# Fitting a nanobody to the greasy face of cytidine deaminase

Lys14 was the only positively charged residue in the patch of cytidine deaminase examined here, and Asp11, on the same stretch of helix, was the only negatively charged one. Almost everything around them was greasy or small: Leu15 and Phe105 in helices, Leu40, Ile46, Val80 and Ile110 in strands, and two loops, one running from Leu4 to Thr8 and the other from Gly106 to Leu109. The glycines of that second loop left its backbone unusually exposed. The enzyme converts cytidine to uridine.

Target, cytidine deaminase: MGKLMSLTDADCEKLLAAAVQASAHAYAPYSRYKVGAALLSADGRIFSGCNVENENIGSGICAERTAVVKAISEGATNFVACAVACATDFRCYPCGLCRQFLSEFGAGLIIIVREENGYSIKTIGELLPKP

The binder was a nanobody, which meets its target mainly through three loops, CDR1, CDR2 and CDR3. Residues are numbered sequentially along each chain, not by an antibody scheme.

Starting nanobody: QVQLQESGGGLVQAGGSLRLSCAASGSDGVILSFGWYRQAPGKEREQVAGIHILGSTNYADSVKGRFTISRDNDTVYLQMNSLKPEDTAVYYCAADIANLGDRFREDRYWGQGTQVTVSS

A model of the two together, with the target as the first chain:
Amino acid sequence: MGKLMSLTDADCEKLLAAAVQASAHAYAPYSRYKVGAALLSADGRIFSGCNVENENIGSGICAERTAVVKAISEGATNFVACAVACATDFRCYPCGLCRQFLSEFGAGLIIIVREENGYSIKTIGELLPKP
Amino acid sequence: QVQLQESGGGLVQAGGSLRLSCAASGSDGVILSFGWYRQAPGKEREQVAGIHILGSTNYADSVKGRFTISRDNDTVYLQMNSLKPEDTAVYYCAADIANLGDRFREDRYWGQGTQVTVSS
Repeated sequence: MGKLMSLTDADCEKLLAAAVQASAHAYAPYSRYKVGAALLSADGRIFSGCNVENENIGSGICAERTAVVKAISEGATNFVACAVACATDFRCYPCGLCRQFLSEFGAGLIIIVREENGYSIKTIGELLPKP
Repeated sequence: QVQLQESGGGLVQAGGSLRLSCAASGSDGVILSFGWYRQAPGKEREQVAGIHILGSTNYADSVKGRFTISRDNDTVYLQMNSLKPEDTAVYYCAADIANLGDRFREDRYWGQGTQVTVSS
């Protein structure tokens, strides 16, 4: 993915910063693992989300899904990129359920995560196991 | 298919102003950026201005302070003030459009161009 003409380093850093800010609001009493996400829609809006855990495993929601349901509820349905951040870790990739959920909106959706020196970009399709 | 339609070119006296418009249509993808380019006879095409999806802009040194790019949805504009004979060229609109199907693809599309002529 080293050939992006249109999402600049500044754009990616802006999304990552928004994801970090969102992670501070996470409700994660069971894992203590706080995650934030920042979703860029085609109209230029950014929708942030954080994980919200539940004692019952199936009732929780990840940061990425929180961002998507917020965006859909506000009428934004076409997405370009999703930055994901854990407050203290690098390479905070979406979990398997979130990868599957995000793939509904296009396998080409760009996932941006922090590296030790900068960030990395992969598509959601690159992050899914092959059937 | 993607079509880019420029308008607003013409003949103007030095020191005058023109506003170019470019409307994009027929795209299923996401327009990540617009750019204005120009090509004078015998010269290479050069970018004069660009605008990105999050609103950042860039300009060639030769037009800074005189030209302003702006965007409204699928239409991009170039306001050209204090025009000089050296600005005479065919001006092209370009759009970088991402398709997010089974993989990320980004392609550049071009308009047919509009002539700007600045007389002294």

Structures and outcomes alike were computed, not measured: each change in binding reflects how favorably a structure prediction model rated that mutant's interface. The model found no placement it trusted for the starting nanobody, so that design's contacts are unknown. Each mutant below was built on the best design so far, the incumbent.

## Phe104Tyr

Affinity of the nanobody for the target following Phe104Tyr, with the starting design as reference, was predicted to increase greatly. The mutant became the incumbent. Residue 104 sits in CDR3. With phenylalanine there, no trusted pose existed to compare; with tyrosine, the ring lay against the target's Met5, Gly108 and Ile110. Tyrosine keeps the flat aromatic face that suits such neighbors and adds a polar hydroxyl, which may be better tolerated at the edge of a greasy patch. That is an inference, since no hydrogen bond from the hydroxyl was seen.

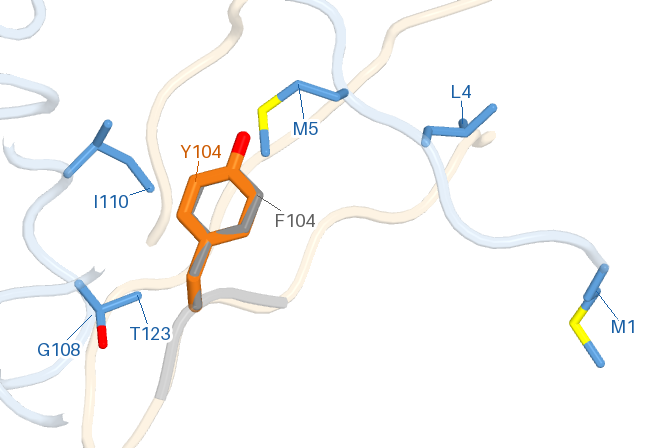
Close-up of Phe104Tyr, with the old side chain in gray, the new one in orange and the target's Met1, Leu4, Met5, Gly108, Ile110 and Thr123 in blue. In every panel, a dashed line is a polar contact in that particular model; the discussion ignores those that don't recur across predictions.

## Ser33Leu

In the Ser33Leu mutant, the modelled interaction with the target was strengthened, and the mutation was carried forward. Residue 33 is in CDR1, facing the target's Ser6. The original serine made only slight contact with it, whereas leucine settled firmly against it. Ser6 is polar, but it lies between Met5 and Leu7, so a larger, greasier side chain probably gained by covering more of this loop than serine could.

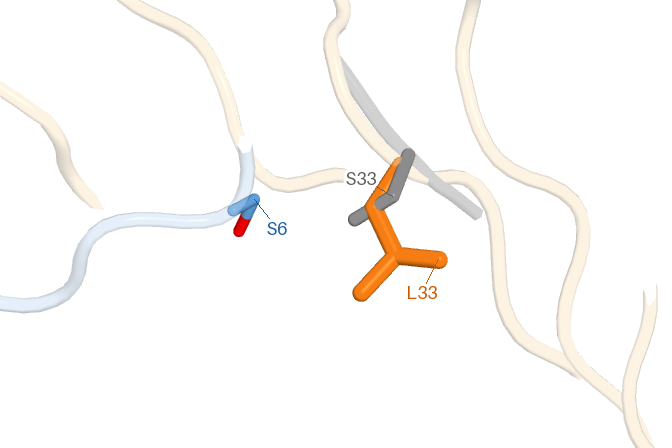
Close-up of Ser33Leu, showing the old and new side chains beside the target's Ser6.

## Asp102Phe

With Asp102Phe, the predicted association of the nanobody with the target seemed to deteriorate, so the incumbent stayed as it was. Residue 102 lies in CDR3, near the target's Ala107 and Gly108. Aspartate only grazed these two residues, and phenylalanine did no more, despite its much larger ring. The contacts therefore do not explain the loss. One possibility is that a big greasy side chain with so little to rest against was left largely exposed to water.

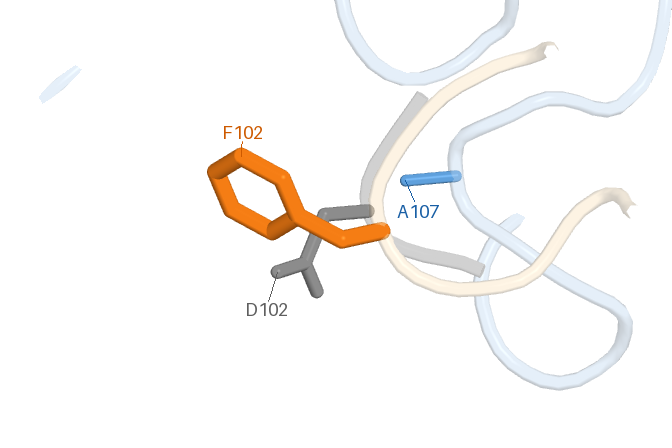
Close-up of Asp102Phe, showing the old and new side chains beside the target's Ala107.

## Ile53Val

Affinity of the nanobody for the target following Ile53Val, with the incumbent as reference, was predicted to decrease greatly. The mutation was dropped. Residue 53 is in CDR2, where isoleucine rested against the target's Leu40. The valine mutant had no reliable placement, so there were no new contacts to read. Valine is just as greasy but one carbon shorter, which suggests that this spot needed isoleucine's full reach, though so large a drop from so small a trim is surprising.

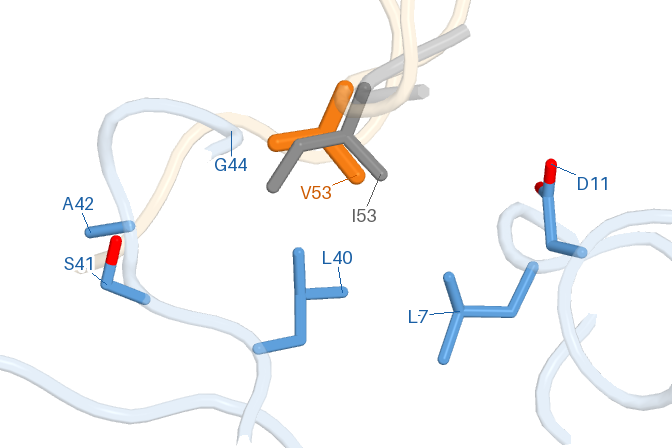
Close-up of Ile53Val, showing the old and new side chains with the target's Leu7, Asp11, Leu40, Ser41, Ala42 and Gly44.

## Leu100Val

In the Leu100Val mutant, the computed interaction with the target was strengthened, and this mutant became the incumbent. Residue 100 is in CDR3. Leucine lay against the target's Val80, Gly108 and Leu109, and its backbone shared a hydrogen bond with the backbone of Gly108. Valine kept every one of these contacts, so the list does not account for the gain. Perhaps the smaller side chain, still fully greasy, simply fitted the space with less crowding.

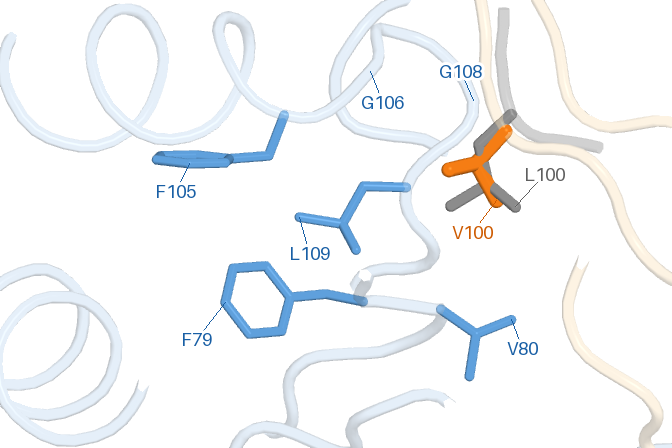
Close-up of Leu100Val, showing the old and new side chains with the target's Phe79, Val80, Phe105, Gly106, Gly108 and Leu109.

## Asp102Arg

With Asp102Arg, the predicted association of the nanobody with the target seemed to hold, at about the incumbent's level. With no gain, the mutation was not kept. This was the CDR3 position near the target's Ala107 and Gly108 again, now with its charge reversed. Arginine grazed the same two residues as aspartate had. Next door, the nanobody's Gly101 lost a backbone-to-backbone hydrogen bond with Gly108, apparently at little cost. The side chain's charge probably mattered little because it had so little contact with the target.

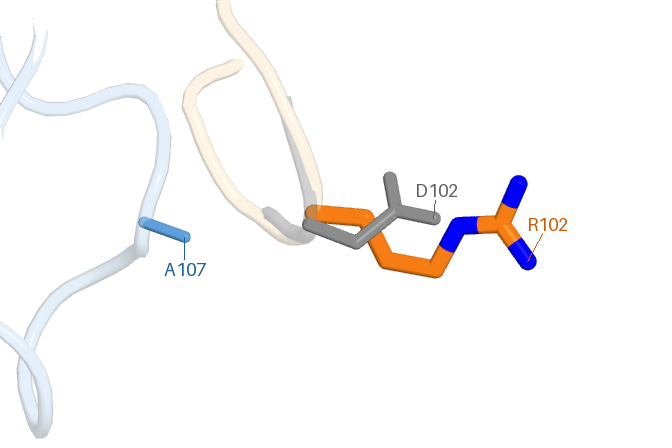
Close-up of Asp102Arg, showing the old and new side chains beside the target's Ala107.

## Asp96Gly

Affinity of the nanobody for the target following Asp96Gly, with the incumbent as reference, was predicted to decrease greatly, and the incumbent stood. Residue 96 is in CDR3, where aspartate both touched the target's Ser6 and formed a hydrogen bond with it. Glycine has no side chain to do either, and it kept no lasting contact with the target.

The damage reached further. Asp28 lost its backbone hydrogen bond to the target's Asn78, Ile53 came away from Leu40, and Val100 gave up its backbone hydrogen bond with Gly108, resting against Gly106 as well. The likeliest reason is the loss of a polar partner for Ser6.

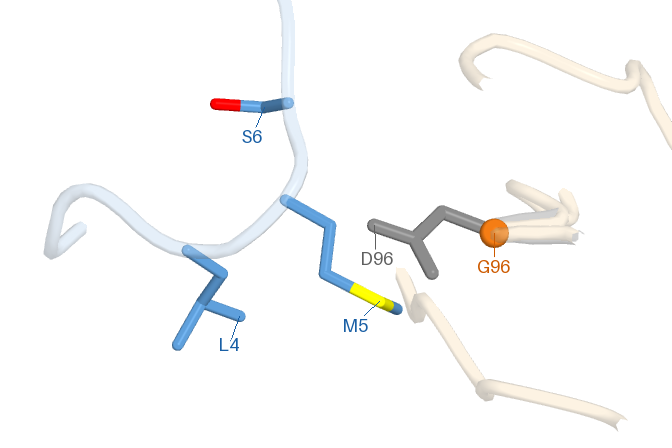
Close-up of Asp96Gly, showing the original side chain and the mutated position with the target's Leu4, Met5 and Ser6.

## Leu54Phe

In the Leu54Phe mutant, the modelled interaction with the target was greatly weakened, and the mutation was not kept. Residue 54 is in CDR2, where leucine nestled among the target's Asp11, Lys14, Leu40 and Ile46. Phenylalanine touched all four and added Leu15, so the local contacts looked richer.

The losses lay elsewhere: Leu32 left Val80, Glu106 left Leu4, and Val100 lost its backbone hydrogen bond with Gly108 while gaining contact with Gly106. A plausible reading is that the bulkier ring fitted only by disturbing the rest of the interface.

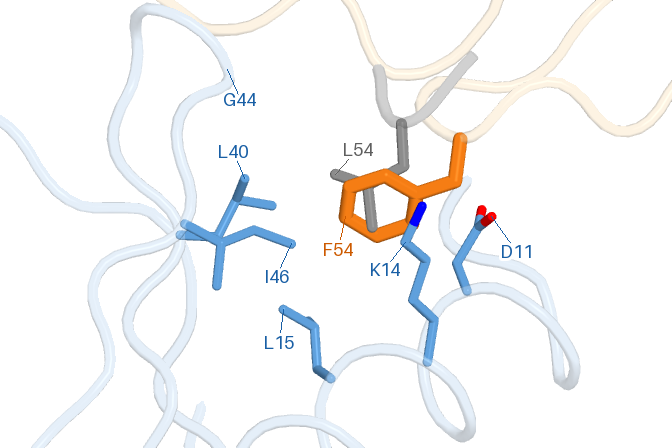
Close-up of Leu54Phe, showing the old and new side chains with the target's Asp11, Lys14, Leu15, Leu40, Gly44 and Ile46.

## Asp96Leu

With Asp96Leu, the predicted association of the nanobody with the target seemed to deteriorate badly, leaving the incumbent in place. At this CDR3 position, aspartate's contact and hydrogen bond with the target's Ser6 gave way to leucine's contact with Leu4 and Met5. Greasy met greasy, yet the exchange did not pay. Leu32 also lost Leu7, Glu106 lost Leu4, and Val100 lost its backbone hydrogen bond with Gly108. Leucine cannot form a side-chain hydrogen bond, which probably left Ser6 without its polar partner.

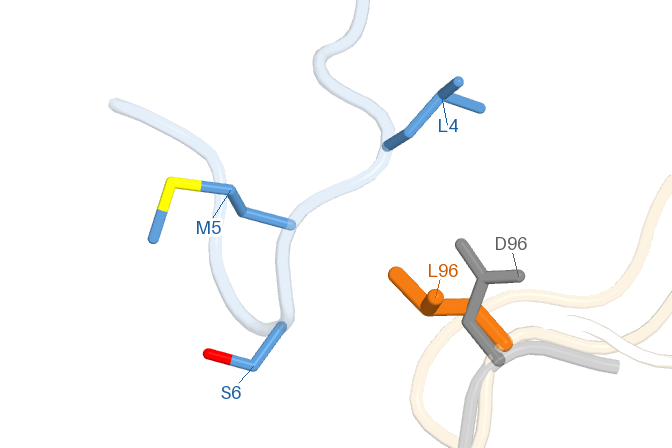
Close-up of Asp96Leu, showing the old and new side chains with the target's Leu4, Met5 and Ser6.

## Asp107Val

Affinity of the nanobody for the target following Asp107Val, with the incumbent as reference, was predicted to be maintained. The mutation offered no gain and was left out. Residue 107 lies toward the end of CDR3, where aspartate just reached the target's Leu4. Valine, uncharged and greasy, made the same slight contact. A side chain this marginal to the interface probably had little influence in either form.

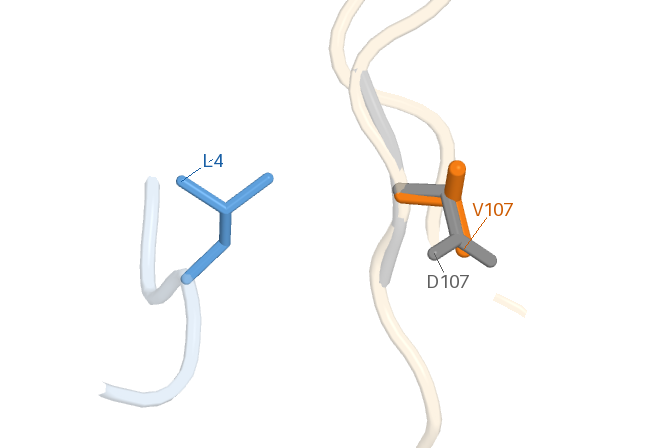
Close-up of Asp107Val, showing the old and new side chains beside the target's Leu4.

## Ile53Thr

In the Ile53Thr mutant, the computed interaction with the target was greatly weakened, and the incumbent was retained. In CDR2, isoleucine had lain snugly against the target's Leu40 and Gly44. Threonine brushed both, along with Leu7, but held none of them firmly.

The whole nanobody also shifted on the target, and Val100 lost both its contact with Val80 and its backbone hydrogen bond with Gly108. Threonine is smaller than isoleucine and more polar, so it probably filled this greasy spot poorly.

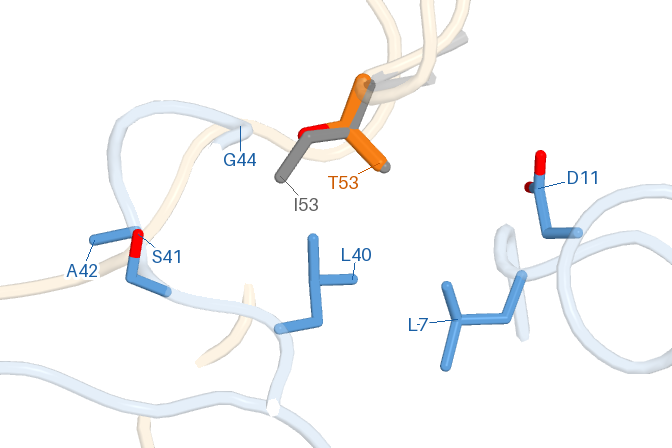
Close-up of Ile53Thr, showing the old and new side chains with the target's Leu7, Asp11, Leu40, Ser41, Ala42 and Gly44.

## Tyr104Asn

With Tyr104Asn, the predicted association of the nanobody with the target seemed to deteriorate badly, and the mutation was discarded. In CDR3, tyrosine's ring had covered the target's Met5, Gly108 and Ile110. The asparagine mutant had no dependable pose, so its contacts cannot be described. Asparagine is polar but small and has no ring, so it presumably could not cover the same greasy surface.

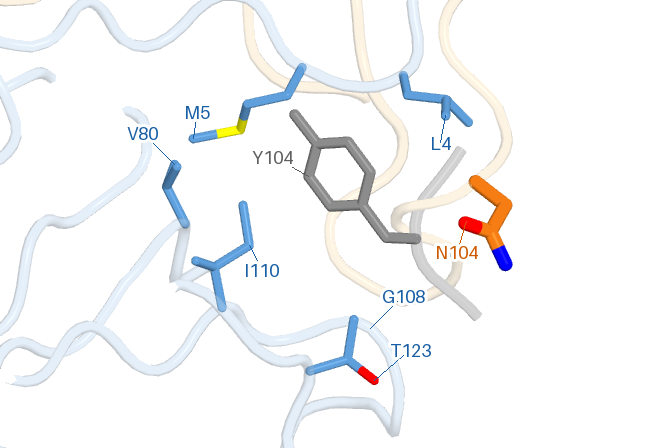
Close-up of Tyr104Asn, showing the old and new side chains with the target's Leu4, Met5, Val80, Gly108, Ile110 and Thr123.

## Leu54His

Affinity of the nanobody for the target following Leu54His, with the incumbent as reference, was predicted to decrease greatly. The incumbent was unchanged. Leucine's place in CDR2, among the target's Asp11, Lys14, Leu40 and Ile46, passed to histidine, and the model no longer gave a placement it trusted. Histidine's polar ring was probably a poor substitute for a greasy side chain beside Leu40 and Ile46, even with charged residues close by.

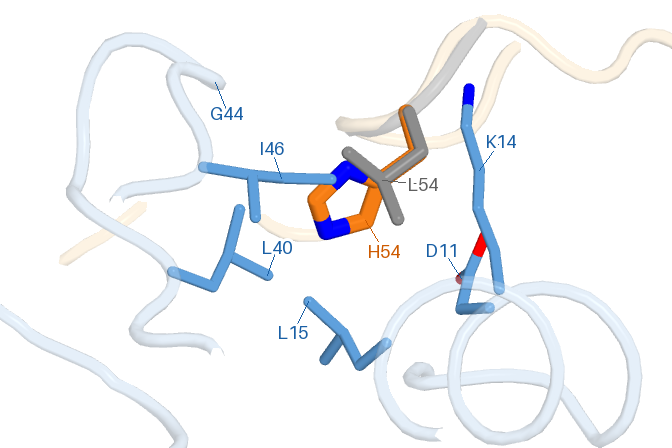
Close-up of Leu54His, with the mutant laid onto the earlier design's pose, showing the target's Asp11, Lys14, Leu15, Leu40, Gly44 and Ile46.

## Tyr104Phe

In the Tyr104Phe mutant, the modelled interaction with the target was weakened, though less drastically than with asparagine, and the incumbent kept its tyrosine. This restored the starting residue in the improved background. Phenylalanine still lay on the target's Gly108 and Ile110 but lost Met5. Val100 touched Gly106 and lost its backbone hydrogen bond with Gly108. Only the hydroxyl separates the two side chains, so it evidently helped in the model, though the contacts do not show how.

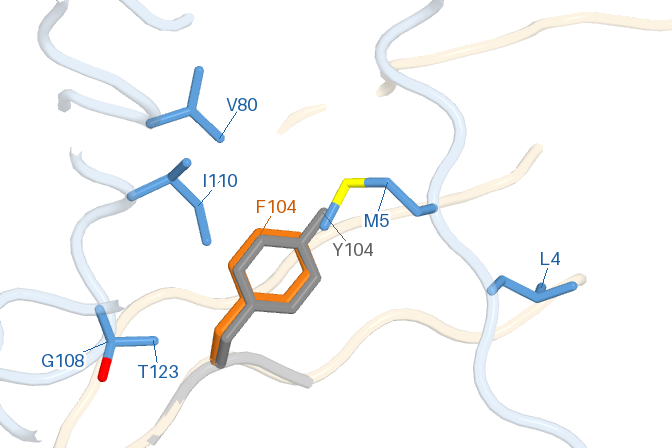
Close-up of Tyr104Phe, showing the old and new side chains with the target's Leu4, Met5, Val80, Gly108, Ile110 and Thr123.

## Leu32Phe

With Leu32Phe, the predicted association of the nanobody with the target seemed to deteriorate badly, and the mutation went no further. Residue 32 is in CDR1, where leucine sat against the target's Ser6, Leu7 and Val80. The phenylalanine mutant had no trusted pose. Both side chains are greasy, so size is the likelier problem: the larger ring may not have fitted where leucine did.

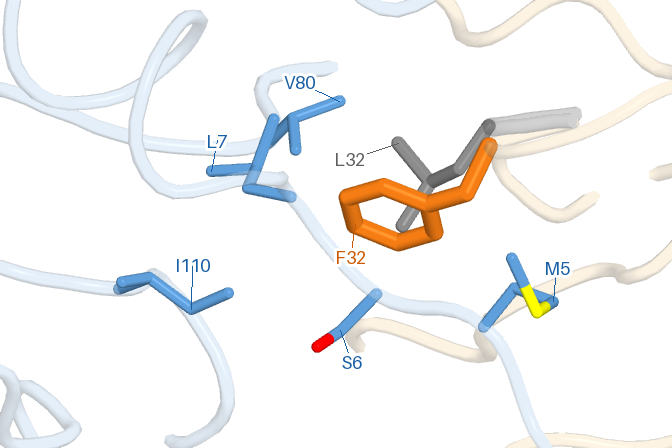
Close-up of Leu32Phe, showing the old and new side chains with the target's Met5, Ser6, Leu7, Val80 and Ile110.

## Arg103Leu

Affinity of the nanobody for the target following Arg103Leu, with the incumbent as reference, was predicted to decrease greatly, so the incumbent stood once more. Residue 103 is in CDR3, where arginine barely met the target's Gly108. With leucine, the model lost its confident placement. So slight a contact does not explain so large a drop. The mutation removed a positive charge and added a greasy side chain, but which of these mattered is unclear.

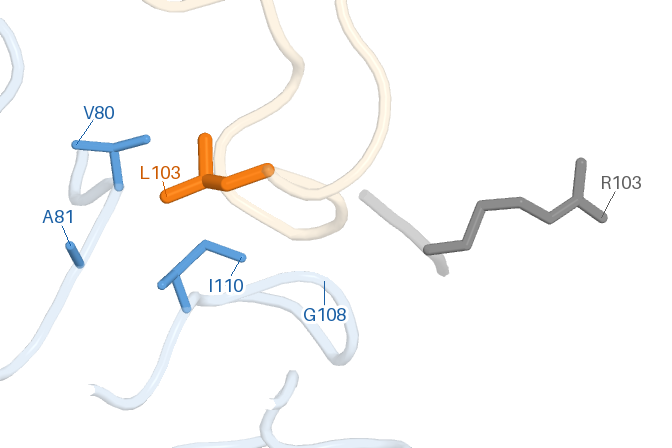
Close-up of Arg103Leu, with the mutant laid onto the earlier design's pose, showing the target's Val80, Ala81, Gly108 and Ile110.

## The best design

The best design overall carried Ser33Leu + Leu100Val + Phe104Tyr. It was predicted to bind far better than the starting nanobody, with a confidently modelled interface.

Final nanobody: QVQLQESGGGLVQAGGSLRLSCAASGSDGVILLFGWYRQAPGKEREQVAGIHILGSTNYADSVKGRFTISRDNDTVYLQMNSLKPEDTAVYYCAADIANVGDRYREDRYWGQGTQVTVSS

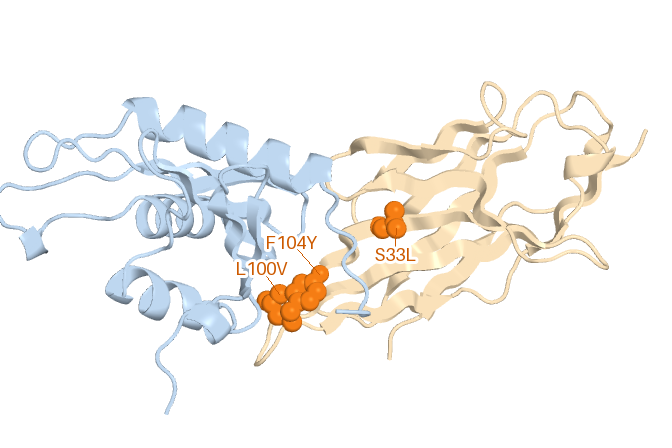
The whole final complex, with the target in pale blue, the nanobody in pale orange and the side chains that differ from the start as orange spheres.

## What this target wants from a binder

The predictions favored a nanobody that covers the greasy surface with side chains of the right size and keeps a few well-placed polar contacts.

In CDR2, position 53 favored isoleucine over the smaller valine and threonine, against Leu40 and Gly44. Position 54 favored leucine; both the bulkier phenylalanine and the polar histidine did badly. In CDR1, leucine at 33 improved on serine over Ser6, and leucine at 32 was far better than phenylalanine.

In CDR3, position 104 favored tyrosine: phenylalanine was weaker, and asparagine, with no ring, much worse. Valine at 100 improved on leucine, beside a backbone hydrogen bond with Gly108 that was missing from several weakened mutants. Aspartate at 96 was worth keeping for its hydrogen bond with Ser6, which neither glycine nor leucine could replace. Glu106 also formed hydrogen bonds with Ser6 in the final model, but it was never varied, so its importance is untested.

Positions 102 and 107 offered little. Arginine at 102 and valine at 107 changed almost nothing, though phenylalanine at 102 did harm. Arg103 is best left alone, for reasons the contacts do not reveal.

What to avoid, then, is trimming isoleucine 53, forcing aromatic rings into the places held by leucines 32 and 54, and giving up the polar partner of Ser6. More contacts around one residue did not guarantee a better predicted interface, as Leu54Phe showed.